The target is an Mss4-like protein from Fomitopsidaceae.

Target sequence: MRRELHRHALAASEPVAPPNVPAGLWEALQRSAITRNRAVGRALAAFPNGAQDLAVDEGQGTLRNKHDLLCPRSGCGSVILKSGIAALVERMSMVLEPPEHTAATLLPPLPVPPGTMNWWFITPNAMAFENIGFSKGVISEGTLSTGKRLKLLSCADCDLGPLGWCEEGGSEFWLACSRVSYRE

Starting minibinder sequence: RRRRRRRFRFHFRHFRLIKRAGKRLLEALESSPDGLSEEQLERFERFFAELFNWASRAQDAIEDLGEEEREEAEDAILREILEKVADFLEELLR

Modelled complex:
Amino acid sequence: MRRELHRHALAASEPVAPPNVPAGLWEALQRSAITRNRAVGRALAAFPNGAQDLAVDEGQGTLRNKHDLLCPRSGCGSVILKSGIAALVERMSMVLEPPEHTAATLLPPLPVPPGTMNWWFITPNAMAFENIGFSKGVISEGTLSTGKRLKLLSCADCDLGPLGWCEEGGSEFWLACSRVSYRE
Amino acid sequence: RRRRRRRFRFHFRHFRLIKRAGKRLLEALESSPDGLSEEQLERFERFFAELFNWASRAQDAIEDLGEEEREEAEDAILREILEKVADFLEELLR
Repeated sequence: MRRELHRHALAASEPVAPPNVPAGLWEALQRSAITRNRAVGRALAAFPNGAQDLAVDEGQGTLRNKHDLLCPRSGCGSVILKSGIAALVERMSMVLEPPEHTAATLLPPLPVPPGTMNWWFITPNAMAFENIGFSKGVISEGTLSTGKRLKLLSCADCDLGPLGWCEEGGSEFWLACSRVSYRE
Repeated sequence: RRRRRRRFRFHFRHFRLIKRAGKRLLEALESSPDGLSEEQLERFERFFAELFNWASRAQDAIEDLGEEEREEAEDAILREILEKVADFLEELLR
């Protein structure tokens, strides 16, 4: 009731189509389909050689994700990123979970820094993703040279996270290879 | 409401709208007889990346509001997204 009452007050003044916009296009934007793109996938642990089994060289020396990357939550499987977009990069791990969330059991733990791990690296902006959610900015524990805040990445459909991170205001996005599943 | 039970928020409710709007607009514009120039494509891509950043910051600014106030503010963000897209289309198609 409260949600509908407040939204009724705002929705009663439905956005007015701007001049010069084709009428059919404006209606299509307002009726955007909410159909989720879901698939069945396998976890990183199912691949004998780990992340190396999940990357392919595109002929430019960059190893790209061979499979669509999916939300790893059982029953979700929302497509996070299409194949061919991310680069496979090995670099230092990151502490993503706040201390009070260390008991989260849905996602594999990451190596303790300065241990390294495999990441999917995405650029140049969030529009590369099919589906991604963000946290509010959080303070990083001394791993960023800029001192900037981090945003944690999640599945926008089911809120499972942190799947990875980015700098607030940045153009570079990092997904933990162990925290996504891989479309078959 | 039901989606707001978690203390730690990871979602951005408008991502699908922005992604869908970008995809549909690009498809419609590329199918026109004239298509899009390289300059128009760059402007298109830059616009949607900036729109996403704006919407993310707007969502951050309202995260601490109460449930009813937050829902109203999220609706205002949606309306602003649509107006920004409309303004962009006017500029692009002029």

All structures and binding changes described here are computed by a model that assesses predicted interfaces; none is measured.

The first trial makes the change G22H in the binder's first helix, and predicted binding is improved. Gly22 has no steady contact with the target, whereas histidine reaches target Met127. The added packing may explain the gain, although other contacts disappear, including that of binder Phe48 with the same methionine. G22H is kept in the working design.

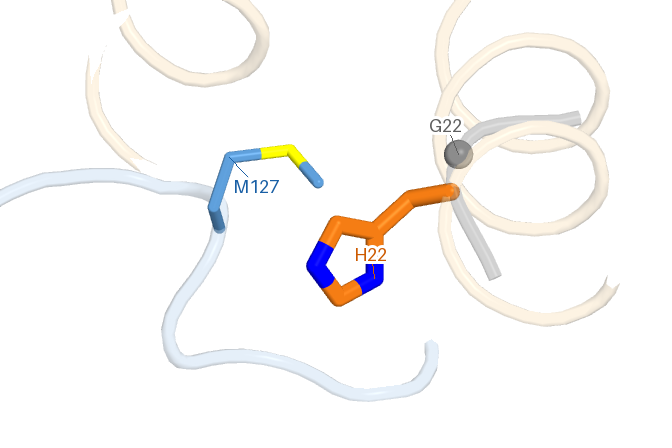
G22H beside target Met127, with the old side chain in gray, the new one in orange and target residues in blue. Dashes in these pictures mark polar contacts in a single prediction; the text goes by what most predictions agree on, which may be fewer bonds.

The second trial pairs D87Y with E90L in the third helix, leaving predicted binding essentially unchanged. Position 87 makes no steady contact as aspartate or tyrosine, and Leu90 rests against target Asn20 just as glutamate does. Neither change is kept.

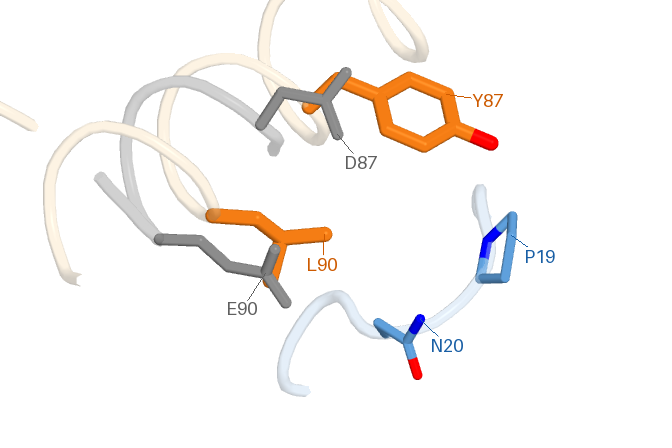
E90L and D87Y, with target Pro19 and Asn20.

F15A and A86L come next, and together they are expected to hurt. In the first helix, Phe15 lies against target Ala126, Phe129, Asn131 and Ile132, all of which alanine loses. In the third, Leu86 keeps alanine's contact with target Pro18 and adds Trp26. Removing the well-packed ring is a plausible cause, but the pairing prevents a firm assignment. Both changes are dropped.

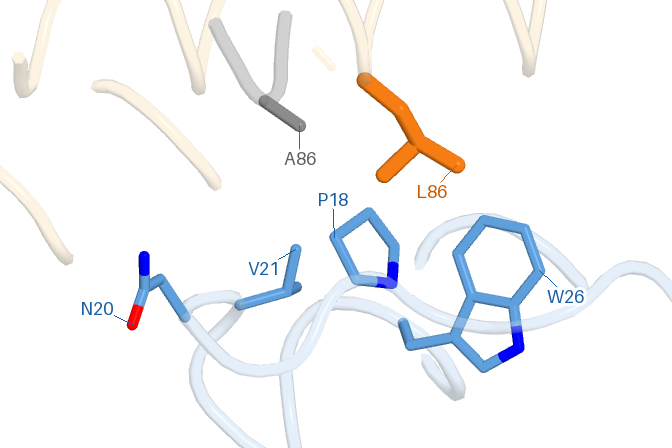
A86L, with target Pro18, Asn20, Val21 and Trp26.

With F10Y, in the binder's N-terminal loop, the score stays about level. Phe10 touches target Ser135 and Ser154; tyrosine, in a shifted pose, touches Phe134 and Ser135. Binder Arg9 also gains a salt bridge to target Asp159. The added hydroxyl seems tolerated without net benefit, and the working design stands.

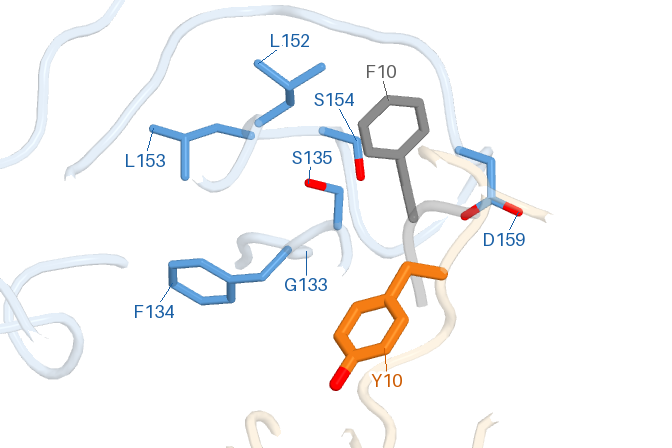
F10Y, with target residues including Phe134, Ser135 and Ser154.

The fifth trial combines R7E in that loop with F52I in the second helix, and predicted binding holds steady. Arg7 only grazes target Ser135, while Glu7 forms a backbone-to-backbone hydrogen bond with it. Ile52 retains phenylalanine's contacts with target Ala126 and Met127 but loses Phe134. The effects may be small or may cancel, and neither change is adopted.

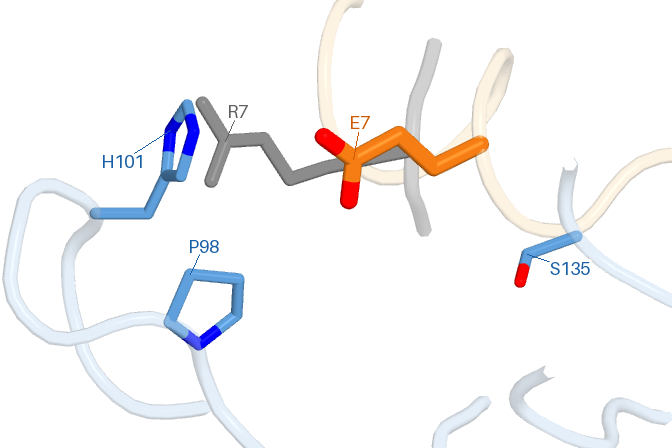
R7E near target Pro98, His101 and Ser135, with the old binder superimposed on the new pose.

F12M, also in the loop, is expected neither to help nor to hurt. Phe12 leans on target Phe134, whereas the more flexible methionine meets Ala156 and Asp159. Elsewhere, binder Phe8 reaches target Glu97, binder Phe10 reaches target Leu153, and binder His11 forms a backbone hydrogen bond with target Phe134. These additions bring no net advantage, so Phe12 stays.

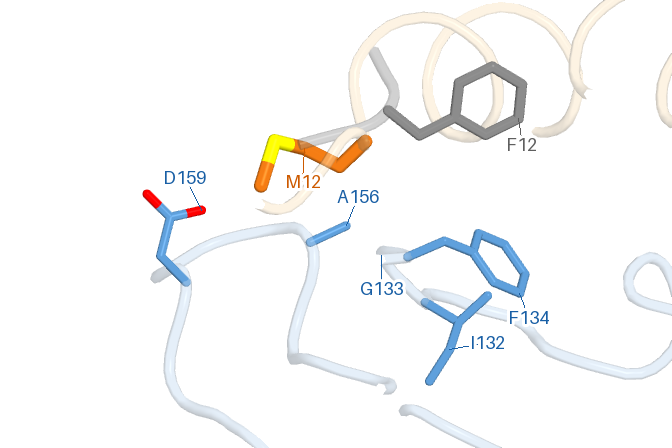
F12M, with target residues including Phe134, Ala156 and Asp159.

Q59F, in the second helix, is far superior by the score. Yet neither glutamine nor phenylalanine has a steady target contact here. Binder Phe8, Phe10 and His11 gain the same contacts as in the neutral F12M trial, and binder His22 loses target Met127, so the contacts do not explain the result. The ring might stabilize the binder's own fold, but that is conjecture. Q59F joins the working design.

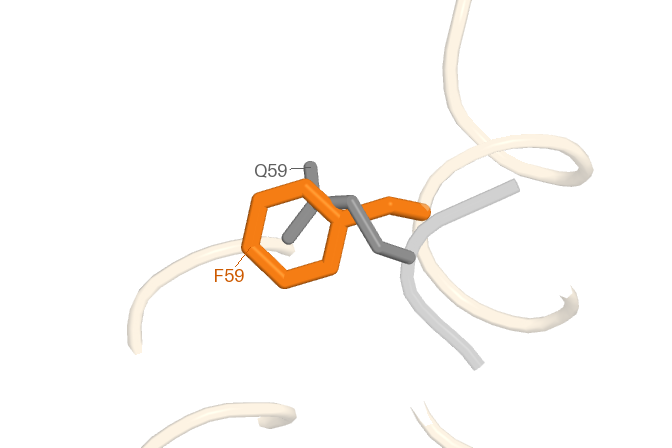
Q59F, with no target residue near enough to be drawn.

The eighth trial introduces F10K, and predicted binding is sharply reduced. In the working design, the loop's Phe10 now nestles among target Phe134, Ser135, Leu152, Leu153, Ser154 and Gly161. Lysine holds none of them, the pose shifts, and binder Phe8 loses target Glu97, Pro98 and Leu152. A flexible, charged chain probably cannot replace a flat ring that anchors the loop. The change is rejected.

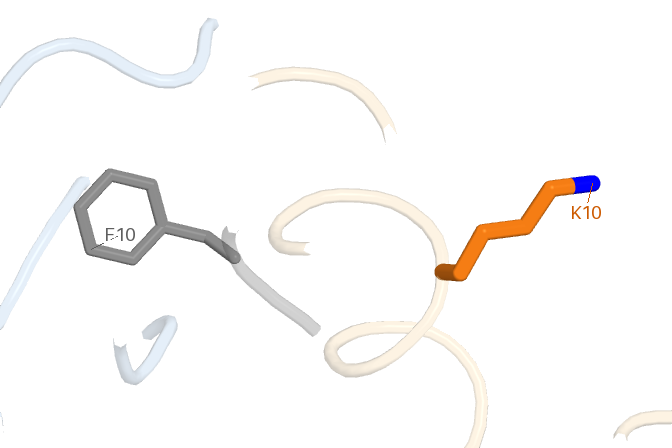
F10K, with the old binder superimposed on the new pose and no target residue near enough to be drawn.

F52R is expected to hurt greatly. From the second helix, Phe52 contacts target Ala126, Met127 and Phe134; with arginine, the complex cannot be modelled with confidence, so no new contacts can be trusted. Burying a long, charged side chain against this nonpolar patch would plausibly be costly. Phe52 remains.

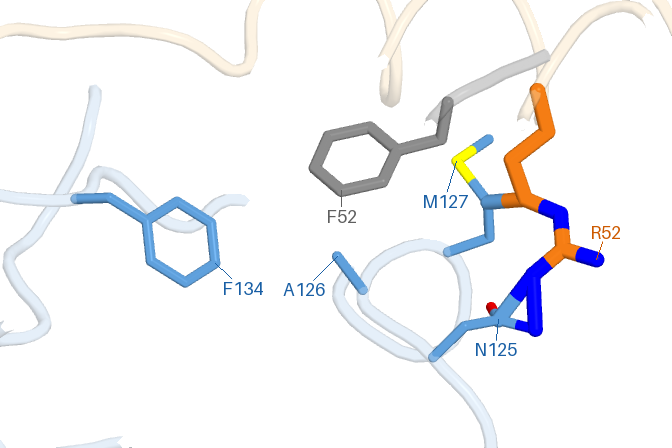
F52R, with target Asn125, Ala126, Met127 and Phe134.

The loop change R9H proves inferior by the score. Arginine and histidine both merely brush target Phe134, Ser135 and Lys136, so the local contacts offer no explanation. Farther away, binder Phe15 and Phe52 lose target Met127, while binder His22 regains it and binder Arg16 forms a hydrogen bond to the backbone of target Ala156. The effect may be indirect, and Arg9 is retained.

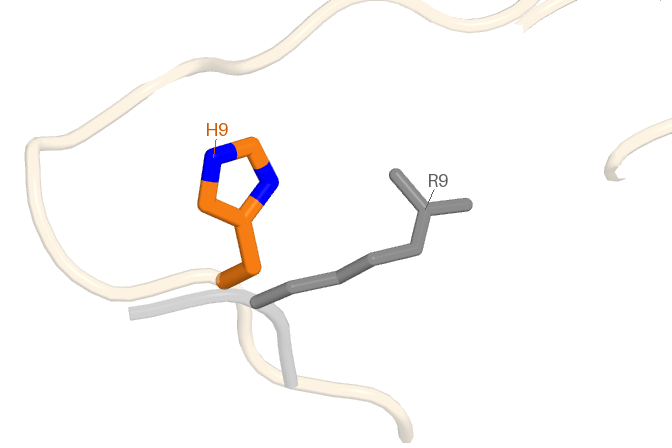
R9H, with no target residue near enough to be drawn.

When R13E and R24V enter the first helix together, predicted binding is reduced. Arg13 has no steady contact, and glutamate only skims target Met1. Arg24, despite lying near the like charge of target Arg31, donates hydrogen bonds to the backbone of Ala28 and Arg31. Valine touches target Ala28 and Leu29 but cannot supply those bonds. Binder Phe15 and Phe52 again lose target Met127. Either loss could matter, and the pair is discarded without separating its effects.

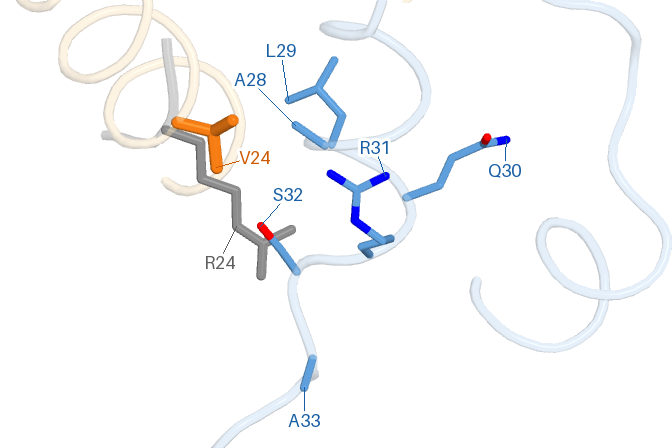
R24V, with the target segment from Ala28 to Ala33.

E83V, in the third helix, makes no appreciable difference to predicted binding. Neither side chain engages the target steadily, so the added hydrophobicity has no evident partner. Binder His22 returns to target Met127 without an accompanying benefit. The working design keeps Glu83.

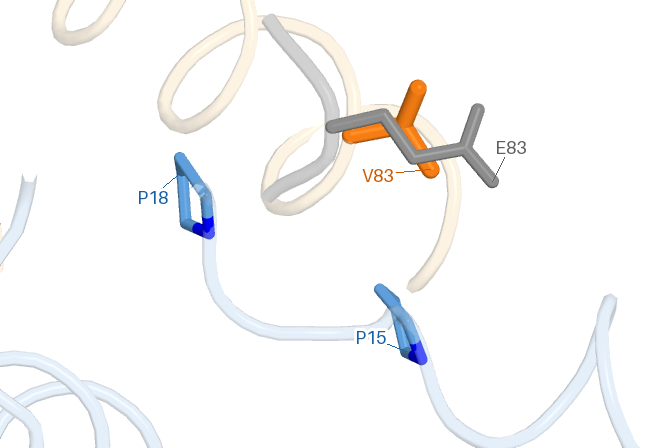
E83V, with target Pro15 and Pro18.

The thirteenth trial combines F10A with D75E and is inferior by the score. Alanine trades the broad contacts of the loop's Phe10 for target Gly133 alone, and binder Phe8 loses target Glu97. Position 75, in the third helix, has no steady contact with either acidic side chain. The missing ring is the likelier cause, in keeping with F10K, although this trial does not isolate it. Neither change is carried forward.

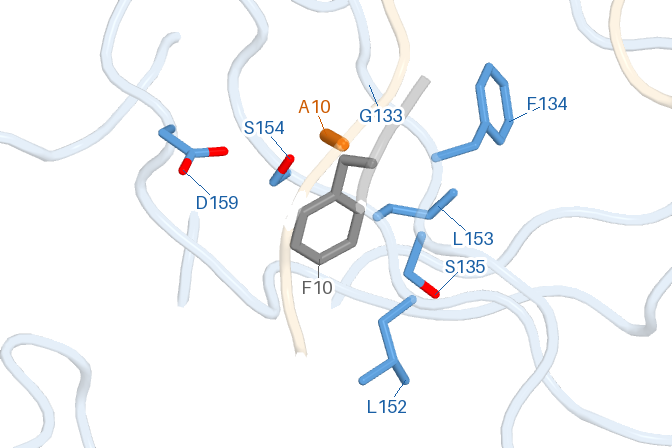
F10A, with target residues including Gly133, Phe134, Leu152 and Ser154.

Predicted binding is about the same with D75N. Neither aspartate nor asparagine holds the target, which suggests that this charge matters little to the interface. Binder Arg20 picks up target Leu29, while binder Phe8 lets go of target Pro162. Asp75 stays.

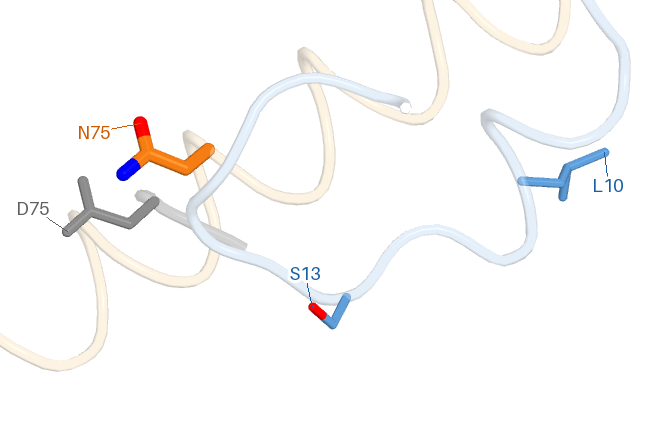
D75N, with target Leu10 and Ser13.

A86Y, in the third helix, is expected to hurt severely. Ala86 touches only target Pro18, while tyrosine spreads across Pro15, Val16, Ala17, Pro18 and Val21. Other contacts rearrange, with binder Phe15 losing target Phe134 and binder Phe8 losing target Pro162. The bulky ring may disturb the fit elsewhere, so a wider local contact need not mean a better interface. Leucine here was also part of an inferior design, though alongside F15A. Ala86 is retained.

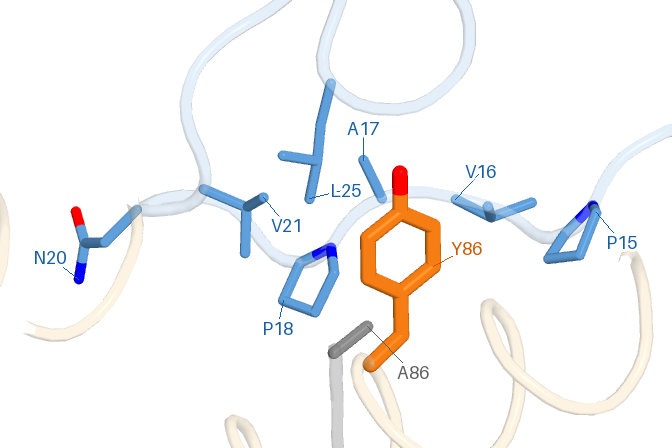
A86Y, with target residues including Pro15, Val16, Ala17, Pro18 and Val21.

The sixteenth trial pairs F10Y with F52H, and predicted binding is improved. In the loop, Tyr10 preserves phenylalanine's contacts apart from target Leu153. In the second helix, His52 keeps target Ala126, Met127 and Phe134. Binder His22 regains target Met127, and binder Glu83 reaches target Pro15. Both changes preserve a flat ring while adding polarity, which may suit nonpolar patches bordered by polar groups. F10Y alone was neutral, but that was before Q59F, so neither change can take sole credit. Both are kept.

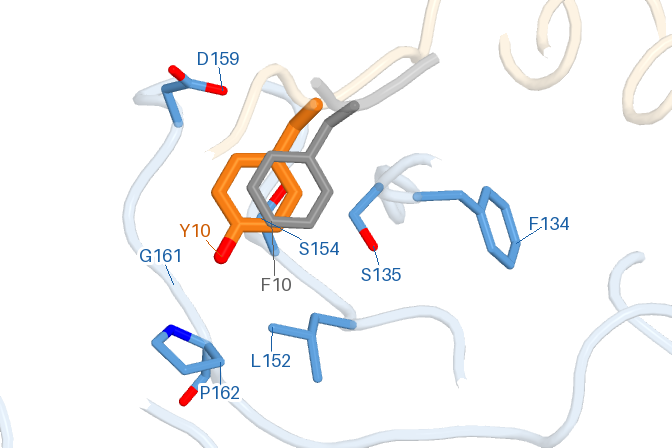
F10Y, with target residues including Phe134, Ser135, Leu152, Ser154 and Gly161.

The best design overall carries F10Y, G22H, F52H and Q59F. It is far superior to the start by the score, and its interface is predicted with confidence.

Final sequence: RRRRRRRFRYHFRHFRLIKRAHKRLLEALESSPDGLSEEQLERFERFFAELHNWASRAFDAIEDLGEEEREEAEDAILREILEKVADFLEELLR

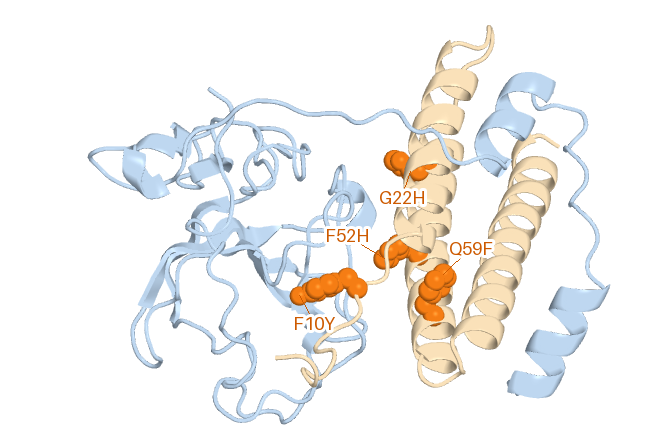
The whole final complex, with the target in pale blue, the binder in pale orange and side chains that differ from the start as orange spheres.

The predictions favor a binder that sets rings against the target surface around Phe134. Binder position 10 suits phenylalanine or tyrosine, lying against target Phe134, Leu152 and Ser154, with binder Phe8 alongside. Binder Phe15 covers much of the target stretch from Ala126 to Phe134. Position 52 suits phenylalanine or histidine against target Ala126, Met127 and Phe134, and isoleucine appears tolerated. Histidine is favored over glycine at position 22, near target Met127, and phenylalanine at position 59 is strongly favored despite lacking steady target contact.

Around these rings, the modelled interface pairs binder Arg16, Lys19, Asp60 and Asp64 with target Asp157, Glu130, Lys151 and Lys136, respectively, though no trial tests these salt bridges. The predictions argue against lysine at binder position 10, arginine at 52, histidine at 9 and a bulky ring at 86, where alanine suits target Pro18. With less certainty, because the changes came in pairs, they also discourage shrinking the rings at 10 and 15 or giving up the backbone hydrogen bonds of binder Arg24.